Mutating an antibody Fv against an Amycolatopsis sugar ABC transporter substrate-binding protein

The target is a sugar ABC transporter substrate-binding protein from Amycolatopsis, possibly just one domain of it. The site is a helical surface where arginines lie among aromatic and small side chains.

Target sequence: MLQAQGPTFLPLTADAAARIGASTVLSRAAEADETANACWTSLLAGCSSAARWGLDTRLRRLSEATSVYVGTRWWFSEGSAHRRRVANAQTCIEEAVTEGDGQEFAKAFMGYDHAMACAVVAAGQGHDRHRRS

Starting Fv: VH: QVQLQESGPGLVAPSQSLSITCTVSGFPLFSYSVNWVRQPPGKGLEWLGMITDEGVTNYNSALKSRLSISKDNSKSQVFLKMNSLHTDDTARYYCARDEYFLLAYWGQGTTLTVSS VL: DIVLTQSPASLSASVGETVTITCRASGNINDNLAWYQQKQGKSPQLLVYYVDNLEDGVPSRFSGSGSGTQYSLKINSLQPEDFGSYYCQHIDETINTFGGGTKLEIK

Co-folded model of the target and the binder:
Amino acid sequence: MLQAQGPTFLPLTADAAARIGASTVLSRAAEADETANACWTSLLAGCSSAARWGLDTRLRRLSEATSVYVGTRWWFSEGSAHRRRVANAQTCIEEAVTEGDGQEFAKAFMGYDHAMACAVVAAGQGHDRHRRS
Amino acid sequence: QVQLQESGPGLVAPSQSLSITCTVSGFPLFSYSVNWVRQPPGKGLEWLGMITDEGVTNYNSALKSRLSISKDNSKSQVFLKMNSLHTDDTARYYCARDEYFLLAYWGQGTTLTVSS
Amino acid sequence: DIVLTQSPASLSASVGETVTITCRASGNINDNLAWYQQKQGKSPQLLVYYVDNLEDGVPSRFSGSGSGTQYSLKINSLQPEDFGSYYCQHIDETINTFGGGTKLEIK
């Protein structure tokens, strides 16, 4: 029997956060992944309003934790390309949930995961834009 | 549409206790943190405290011994309680929604007067 | 605890003038600073976040700057709707602090 221990929807983000010790980002990624799995399993029946809010909340909490880790001014300025890609992918996730479209849900989550992991990696390269700041 | 509305007793005597309610709509309280801010007449803004989406509270250290913030997610209500009132507690009391630690949505505020 | 000192406490200016309001922090706040505008009789409104990012709908005549312990809000070519009070805020994950405010009045 296979046990799905690792993240299904946010594997890149979780891996990046774990490697650099961003424990709050890792925790929020795990919560978002769990909620994404719950929403995924009910897509054909339609996610409830509470479930959609729950997913939005977990993705926003992950974005907020990431902003603290990378630097909040950076997140809204030099890192805004990362932030916008994350925000656009979240919109696509919400649309896929509304339409019950599993293929678009999975595709949008891959985009989200890649964008978020790139932001985390950029902060963890040991040569951030503010030099050890 | 995101809305917050404060309601309270208006007039209270010194040494008594206060309870102000913030009723929210357009978002569930399990999704967002809510902050309390007051403004004495003709004076500046003073942050009082907050309650997170998960129910964790943080308070202004100068007022912490007199403040309590709680919420009821099912009623969409956040409560500010303050004891041992002074005339200096006369102010307009606001609640505001927190996102990325920023306060972009505010209630209209409710005035509390502490007078004998 | 961080203390934010705004200056001036009040100022008078004419429509069309440029004004600058300053906010000094008692310690390094790492650019975790926002500005709020409050018009007479109204609730505060977020104006500028994380030093120099304008909230949606805020005119480009507003600009923020600074780092470390020194921050400023500049208003170019004042308009009648810009008169009111301005507050800086230090943003911490758990604690928020407002400056004492600056009242901008019509000369």
């Amino acid at each position: 029997m296979l046990q799905a221990q690792g993240p299904t929807f946010l594997p890149l983000t979780a891996d990046a956060a774990a490697r650099i010790g961003a424990s709050t980002v890792l925790s929020r990624a795990a919560e978002a992944d769990e909620t994404a799995n719950a929403c995924w399993t009910s897509l054909l029946a339609g996610c409830s309003s509470a479930a959609r809010w729950g997913l939005d909340t977990r993705l926003r909490r992950l974005s907020e934790a990431t902003s603290v880790y990378v630097g909040t001014r950076w997140w809204f300025s030099e890192g805004s390309a990362h932030r916008r890609r994350v925000a656009n992918a979240q919109t696509c996730i919400e649309e896929a949930v509304t339409e019950g479209d599993g293929q678009e849900f999975a595709k949008a989550f891959m985009g989200y995961d890649h964008a978020m992991a790139c932001a985390v990696v950029a902060a963890g390269q040991g040569h951030d834009r503010h030099r050890r700041s | 549409q995101v809305q917050l509305q404060e309601s309270g007793p208006g007039l209270v005597a010194p040494s008594q206790s206060l309870s102000i309610t913030c009723t929210v709509s357009g978002f569930p309280l399990f999704s967002y943190s809510v902050n309390w801010v007051r403004q004495p007449p003709g004076k500046g803004l003073e942050w009082l405290g907050m309650i997170t989406d998960e129910g964790v509270t943080n308070y202004n250290s100068a007022l912490k011994s007199r403040l309590s913030i709680s919420k009821d997610n099912s009623k969409s209500q956040v409560f500010l309680k303050m004891n041992s009132l002074h005339t200096d507690d006369t102010a307009r009391y606001y609640c505001a929604r927190d996102e990325y630690f920023l306060l972009a949505y505010w209630g209209q505020g409710t005035t509390l007067t502490v007078s004998s | 605890d961080i203390v934010l000192t705004q200056s001036p406490a009040s100022l008078s200016a004419s429509v069309g003038e440029t004004v600058t309001i300053t906010c000094r922090a008692s310690g390094n706040i790492n650019d975790n600073l926002a500005w709020y505008q409050q018009k007479q009789g109204k609730s505060p409104q977020l104006l500028v976040y994380y030093v120099d990012n304008l909230e949606d709908g805020v005119p480009s005549r507003f600009s923020g700057s600074g780092s470390g312990t020194q921050y400023s809000l500049k208003i170019n070519s004042l308009q009648p709707e810009d008169f009111g009070s301005y507050y800086c805020q230090h943003i911490d994950e758990t604690i928020n602090t407002f400056g004492g405010g600056t009242k901008l009045e019509i000369k």

Nothing here comes from a measurement: structures and outcomes alike are computed. Residues are numbered sequentially along each chain, not by an antibody scheme. Each mutant is made from, and compared with, the best design so far, called the parent.

1. Are heavy-chain Y32R and Y100W tolerated without loss of affinity? No, predicted affinity falls sharply. In the parent, Y32 in CDR-H1 rests on target R60. Y100 in CDR-H3 lies against target S63, E64, S67, W75 and F76, with a hydrogen bond to W75 and a backbone hydrogen bond to E64. The mutant cannot be placed reliably on the target. An arginine facing target R60 may be repelled, but neither mutation is tested alone.

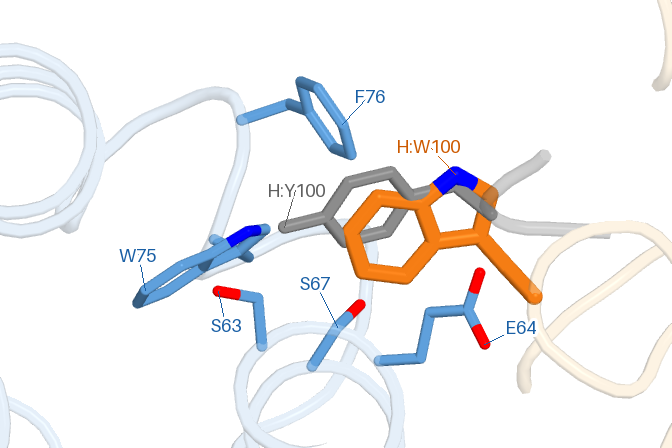
Heavy-chain Y100W is shown near target S63, E64, S67, W75 and F76, with the old side chain gray, the new one orange and the target residues blue. Each close-up shows one of several predicted models, with close polar atoms joined by dashes; the text goes by what most predictions agree on, which may be fewer bonds.

2. After heavy-chain D53E, E99W and Y100G plus light-chain E93R, does binding go down? Yes, predicted binding drops steeply, and the modelled complex is uncertain. In the parent, heavy-chain D53 forms a salt bridge with target R61, heavy-chain E99 touches target R60, and light-chain E93 touches target V68. Glycine removes a broadly contacting ring, while the added positive charge probably suits this arginine-rich site poorly.

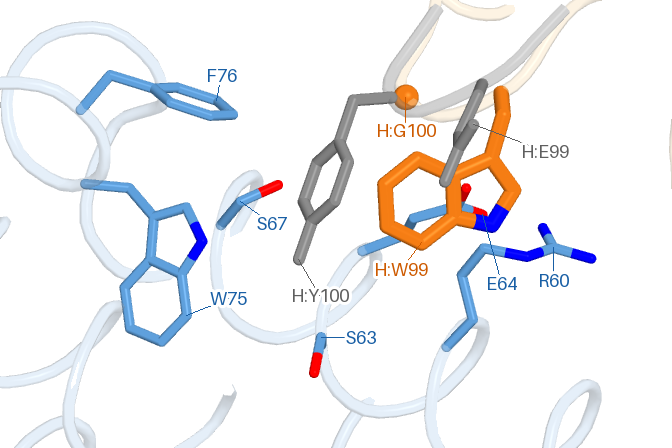
Heavy-chain Y100G and E99W are laid onto the parent's pose, near target R60, E64, W75 and F76.

3. Can you tell whether heavy-chain E99D and F101V improve or worsen binding? They greatly worsen predicted binding, leaving no trustworthy pose. In the parent's CDR-H3, E99 meets target R60 and F101 covers target V68. Both replacements keep the general chemistry but are shorter, so lost reach is a plausible cause.

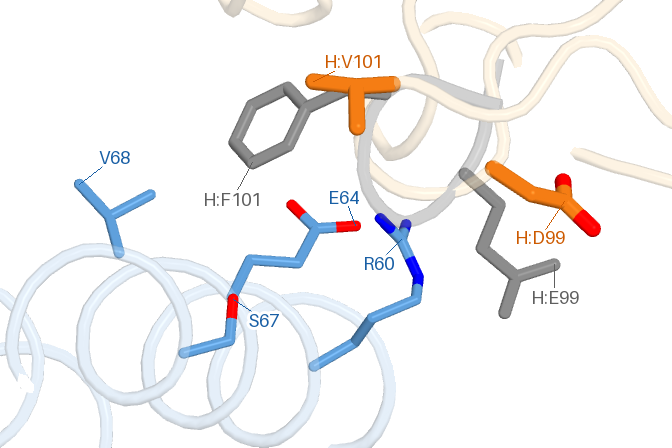
Heavy-chain E99D and F101V are overlaid on the parent's pose, beside target R60, E64, S67 and V68.

4. Is affinity retained with heavy-chain G26V, F27N and F30H plus light-chain V51M? No, a large loss is predicted. In the parent's CDR-H1, F30 lies against target W53, which G26 and F27 only graze. Light-chain V51 touches target R73. Replacing the phenylalanines with more polar residues may weaken packing or reshape the loop, though no dependable model of the mutant complex shows this.

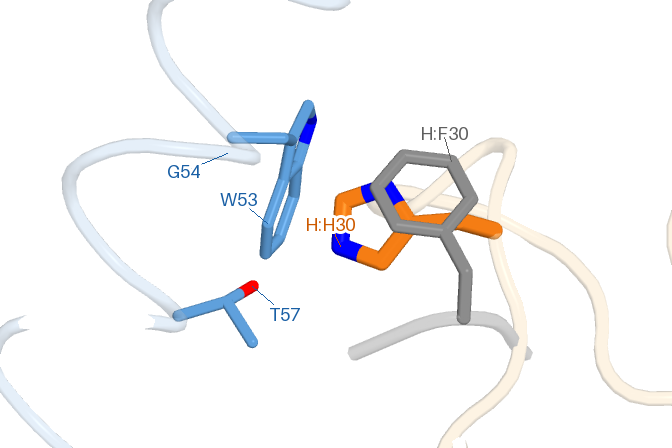
Heavy-chain F30H is placed on the parent's pose, near target W53, G54 and T57.

5. Does binding fall after heavy-chain F30T and Y100W? Yes, it is predicted to fall a long way, and the binding geometry is unresolved. Threonine removes the ring that F30 sets against target W53, while tryptophan enlarges the ring beside target E64, W75 and F76. Lost aromatic packing in CDR-H1 could be responsible, but this pair does not separate the effects.

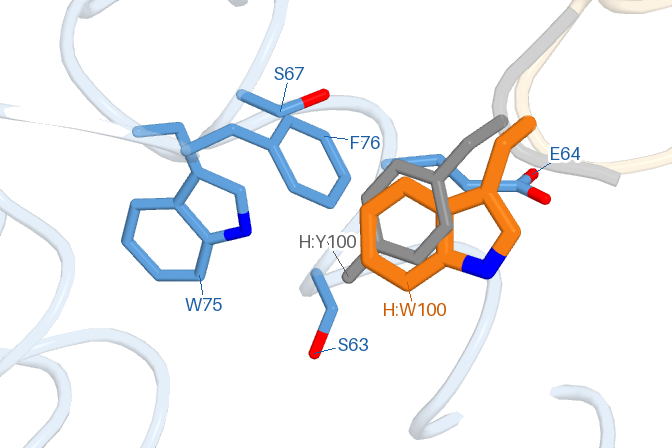
Heavy-chain Y100W appears with target S63, E64, S67, W75 and F76.

6. Do heavy-chain G26Y, F27W and Y32T plus light-chain D31M improve or worsen binding? They severely worsen computed binding, and no convincing pose emerges. The first two add bulk at the edge of target W53, and Y32T removes the ring lying on target R60. Methionine cannot keep the salt bridge from D31, in CDR-L1, to target R73. Any of these changes might contribute.

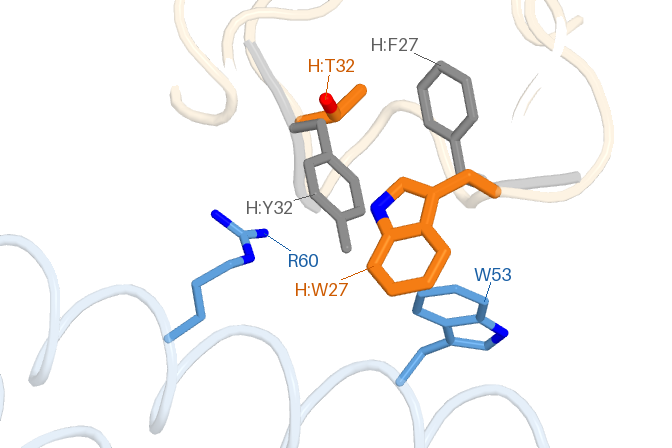
Heavy-chain Y32T and F27W are laid onto the parent's pose, beside target W53 and R60.

7. Are heavy-chain P28M and D53Y plus light-chain V51Y and E93M tolerated? No, expected affinity is far lower, and the mutant's placement is unclear. In the parent, P28 touches target W53, D53 in CDR-H2 pairs with target R61, and the light-chain residues meet target R73 and V68. Losing a charge pair or proline's rigidity could each be costly.

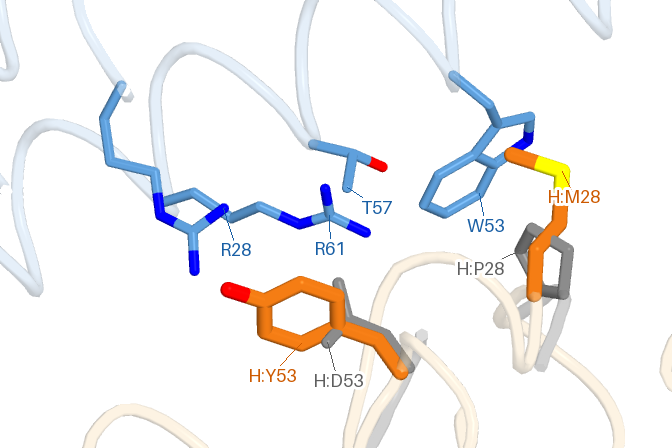
Heavy-chain D53Y and P28M are overlaid on the parent's pose, near target R28, W53, T57 and R61.

8. After heavy-chain F101D and light-chain D31Y, does binding go down? Yes, modelled binding is much weaker, with no reliable arrangement of the partners. F101D replaces the hydrophobic ring on target V68 with a carboxylate, which nearby target E64 may repel. D31Y also gives up a salt bridge to target R73, so the cause is not isolated.

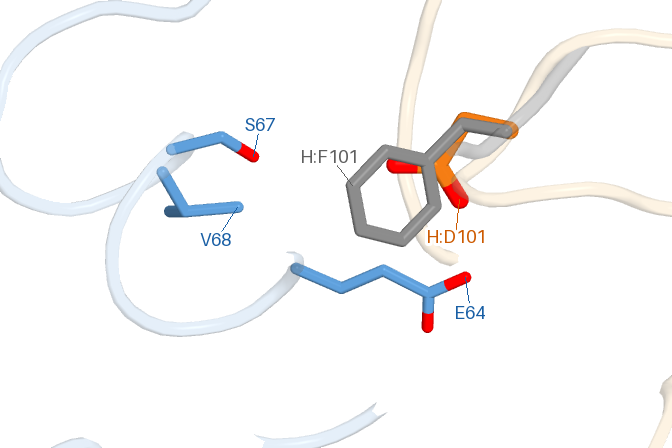
Heavy-chain F101D is placed on the parent's pose, beside target E64, S67 and V68.

9. Can you tell whether heavy-chain D98N and Y100W improve or worsen binding? They improve predicted binding, and this mutant becomes the parent. W100 covers the same target patch as tyrosine without its hydrogen bonds, and position 98 makes no lasting target contact before or after. Heavy-chain F30 gains contact with target A50, and heavy-chain F101 with target E64. Heavy-chain E54 loses its salt bridge to target R28, and heavy-chain E99 leaves target R60. The larger ring may fill the patch better, or removing the charge at 98 may settle the loop. Since mutants 1 and 5 also carry Y100W, its accompanying mutations appear to matter.

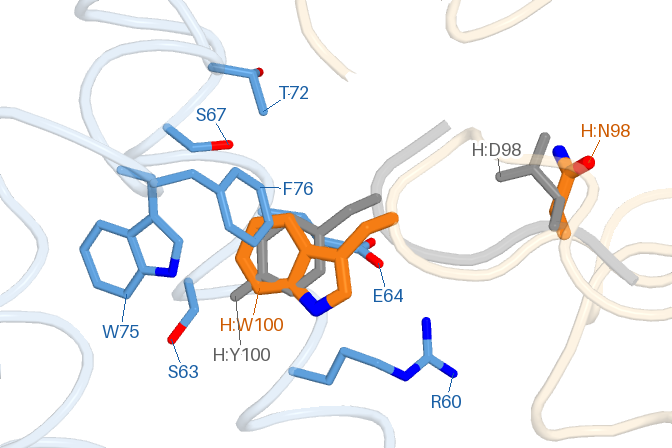
Heavy-chain Y100W and D98N are shown with target R60, S63, E64, W75 and F76.

10. Is light-chain Y50H tolerated without loss of affinity? No, predicted affinity drops heavily, and the complex cannot be modelled with confidence. Y50 in CDR-L2 lies across target T72, R73 and F76 in the parent. This lone mutation suggests that the smaller, more polar histidine ring is a poor substitute on that surface.

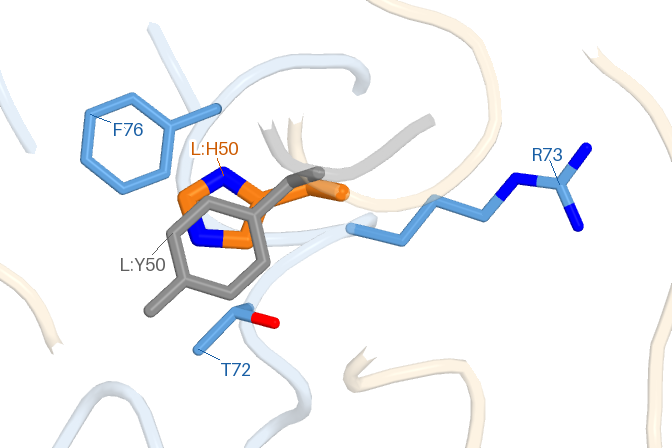
Light-chain Y50H appears beside target T72, R73 and F76.

11. Does binding decline after light-chain D31T and V51P? Yes, a steep decline is predicted. T31 still touches target R73, but a hydrogen bond replaces the salt bridge. P51 loses the contact that valine makes with that arginine, and neighbouring light-chain D52 loses its salt bridge to it. Gains elsewhere, including heavy-chain E54 pairing again with target R28, do not compensate. Proline may distort CDR-L2, although threonine could share the blame.

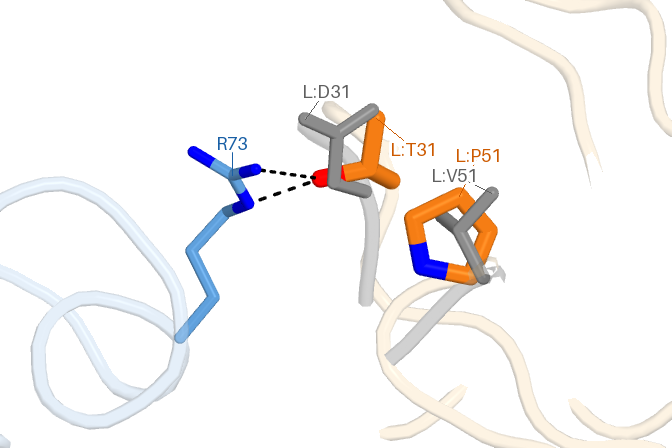
Light-chain D31T and V51P are shown near target R73, with the parent laid onto the mutant's pose.

12. Does light-chain D31G improve or worsen binding? It improves computed binding and is carried forward. Glycine gives up the salt bridge and only brushes target R73, which also loses its packing with light-chain V51 and its salt bridge with light-chain D52. On the heavy-chain side, however, D53 gains a salt bridge to target R60, F30 a backbone hydrogen bond to target R61, and S31 contact with target T57. A smaller, more flexible residue may let the Fv settle in favor of these contacts. Lost salt bridges alone therefore seem not to explain mutant 11.

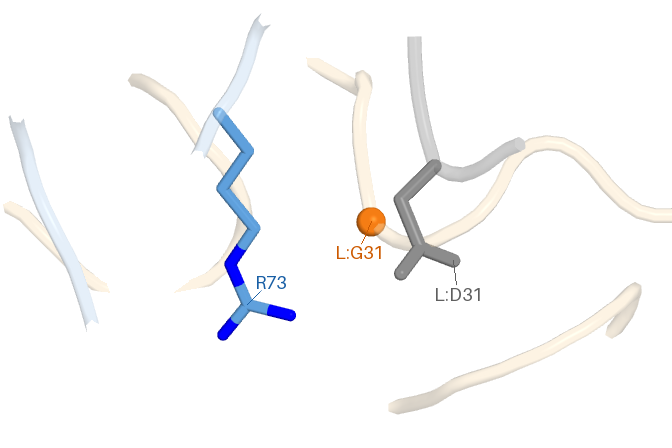
Light-chain D31G is shown beside target R73.

13. Is affinity preserved with heavy-chain F27M plus light-chain Y49F, Y50H and D52G? No, it is predicted to be far lower. M27 and G52 lose only glancing contacts with target W53 and R73, respectively. F49 still meets target F76, and H50 still spans target T72, R73 and F76. The contacts do not explain so large a loss, but mutant 10 makes Y50H the likeliest cause.

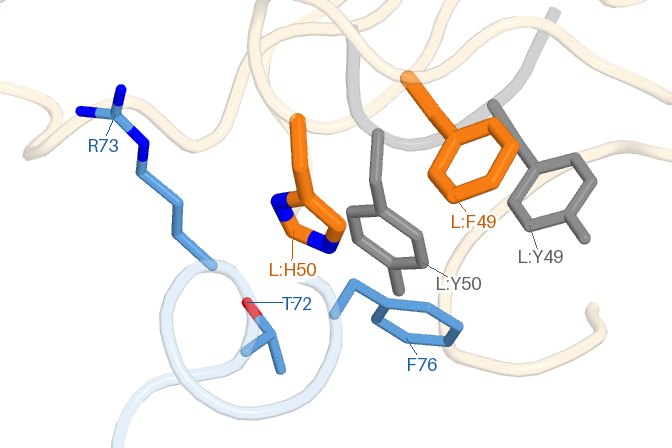
Light-chain Y50H and Y49F appear with target T72, R73 and F76.

14. After heavy-chain T52S and L103M plus light-chain Y49I and I91V, does binding go down? No, predicted binding goes up instead, and all four mutations pass into the parent. Only framework residue I49 contacts the target steadily, resting on F76 as tyrosine does before it. The heavy-chain positions stay off the interface, and V91 loses a faint touch on target T72. Target R73 gains a backbone hydrogen bond with light-chain Y50 and recovers its packing with light-chain V51 and salt bridge with light-chain D52. CDR-L2 may be seated better, but no single mutation can take the credit.

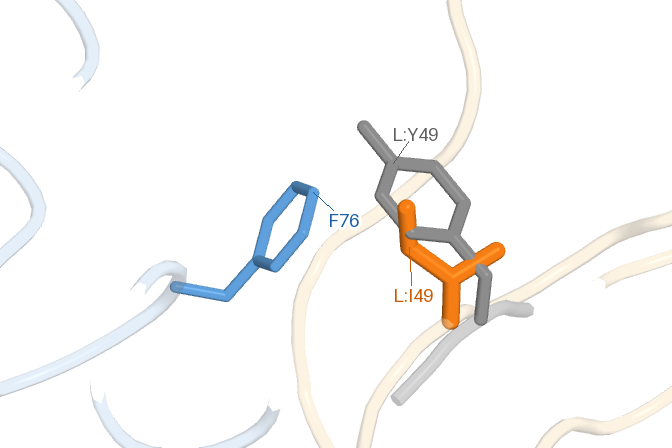
Light-chain Y49I is shown against target F76.

15. Can you tell whether heavy-chain S31G and Y32D plus light-chain G31S and Y50A improve or worsen binding? They make predicted binding much worse, with no credible pose. In the parent, heavy-chain S31 hydrogen-bonds to target T57, Y32 rests on target R60, and light-chain G31 skims target R73. Alanine removes the Y50 ring from target T72 and F76. Stripping side chains from both halves of the interface probably costs too much packing.

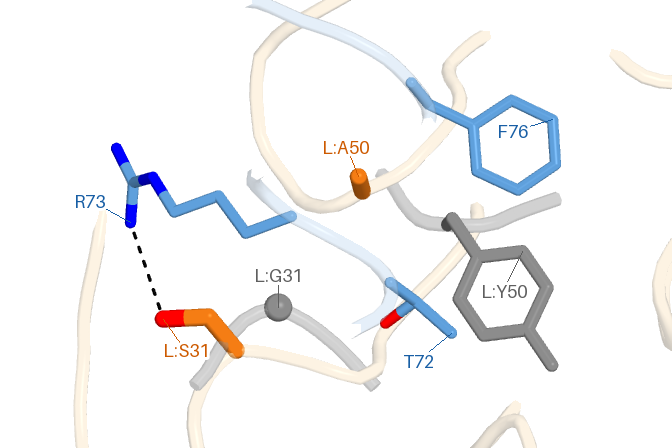
Light-chain Y50A and G31S appear near target T72, R73 and F76.

16. Is light-chain E93I tolerated without loss of affinity? Yes, predicted affinity is about unchanged, and the parent keeps E93. Glutamate and isoleucine both lean on target V68 from CDR-L3, which suggests that this contact does not depend on charge.

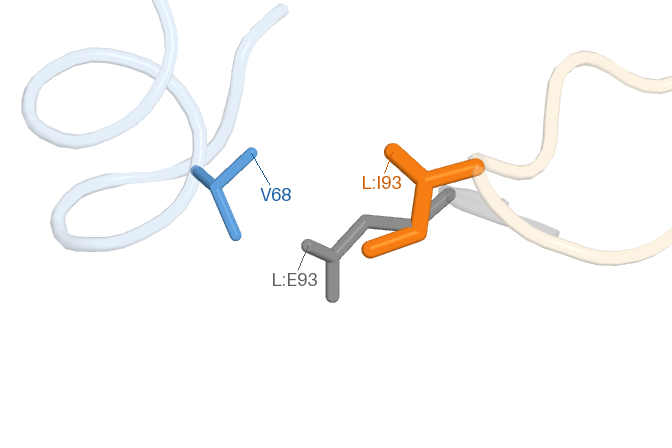
Light-chain E93I is shown next to target V68.

17. After light-chain D52Y, does binding go down? Yes, predicted binding weakens, though less than in the earlier losses, and D52 stays. Aspartate forms a salt bridge with target R73, whereas tyrosine finds no stable contact. That arginine also loses its hydrogen bond with light-chain Y50 and its packing with light-chain V51, and light-chain N53 leaves target F76. Because mutant 12 improves without this salt bridge, wider disturbance of CDR-L2 may matter as much as the lost charge.

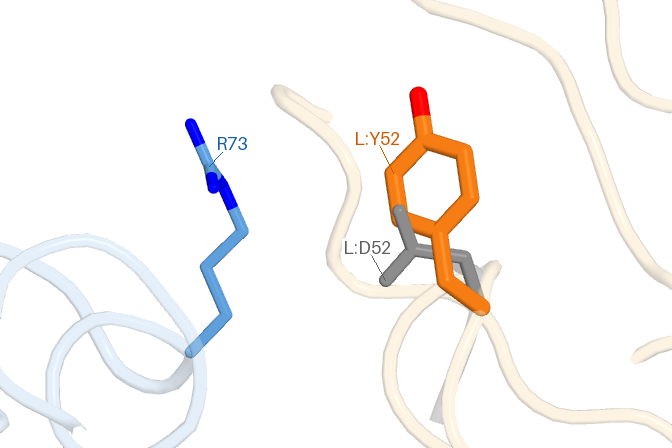
Light-chain D52Y is shown near target R73.

The best design overall is mutant 14, predicted to bind far better than the starting Fv. It carries heavy-chain T52S, D98N, Y100W and L103M, with light-chain D31G, Y49I and I91V.

Final Fv: VH: QVQLQESGPGLVAPSQSLSITCTVSGFPLFSYSVNWVRQPPGKGLEWLGMISDEGVTNYNSALKSRLSISKDNSKSQVFLKMNSLHTDDTARYYCARNEWFLMAYWGQGTTLTVSS VL: DIVLTQSPASLSASVGETVTITCRASGNINGNLAWYQQKQGKSPQLLVIYVDNLEDGVPSRFSGSGSGTQYSLKINSLQPEDFGSYYCQHVDETINTFGGGTKLEIK

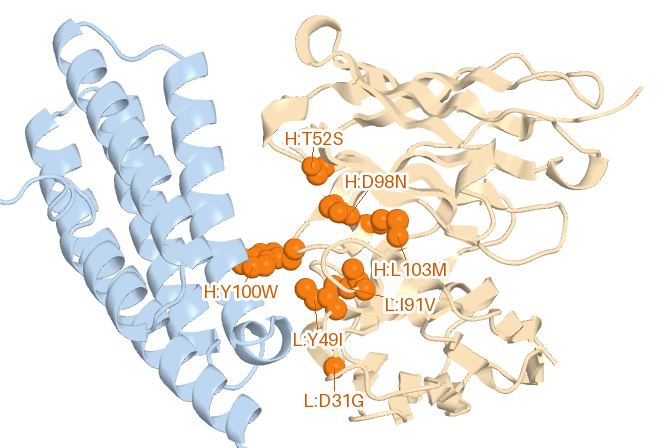
The whole final complex shows the target in pale blue, the binder in pale orange and the side chains that differ from the start as orange spheres.

The predictions favor large aromatic side chains over the target stretch from S63 to F76: heavy-chain W100 on target S63, E64, W75 and F76, heavy-chain F101 on target E64 and V68, and light-chain Y50 on target T72 and F76. The evidence is most direct for Y50, while W100 succeeds only in the company of heavy-chain N98. Around target R73 and F76, the favored light-chain residues are glycine at 31, aliphatic side chains at 49 and 51, and aspartate at 52. Light-chain 93 accepts glutamate or isoleucine.

Across the rest of the site, the models favor heavy-chain P28 and F30 against target W53, heavy-chain S31 and Y32 at target T57 and R60, and acids at heavy-chain 53 and 54 facing target R28, R60 and R61, though none of these is tested alone. They argue against histidine at light-chain 50 and tyrosine at light-chain 52. Less directly, they also disfavor proline at light-chain 51, shrinking the heavy-chain rings at the interface, and adding positive charge opposite the target's arginines.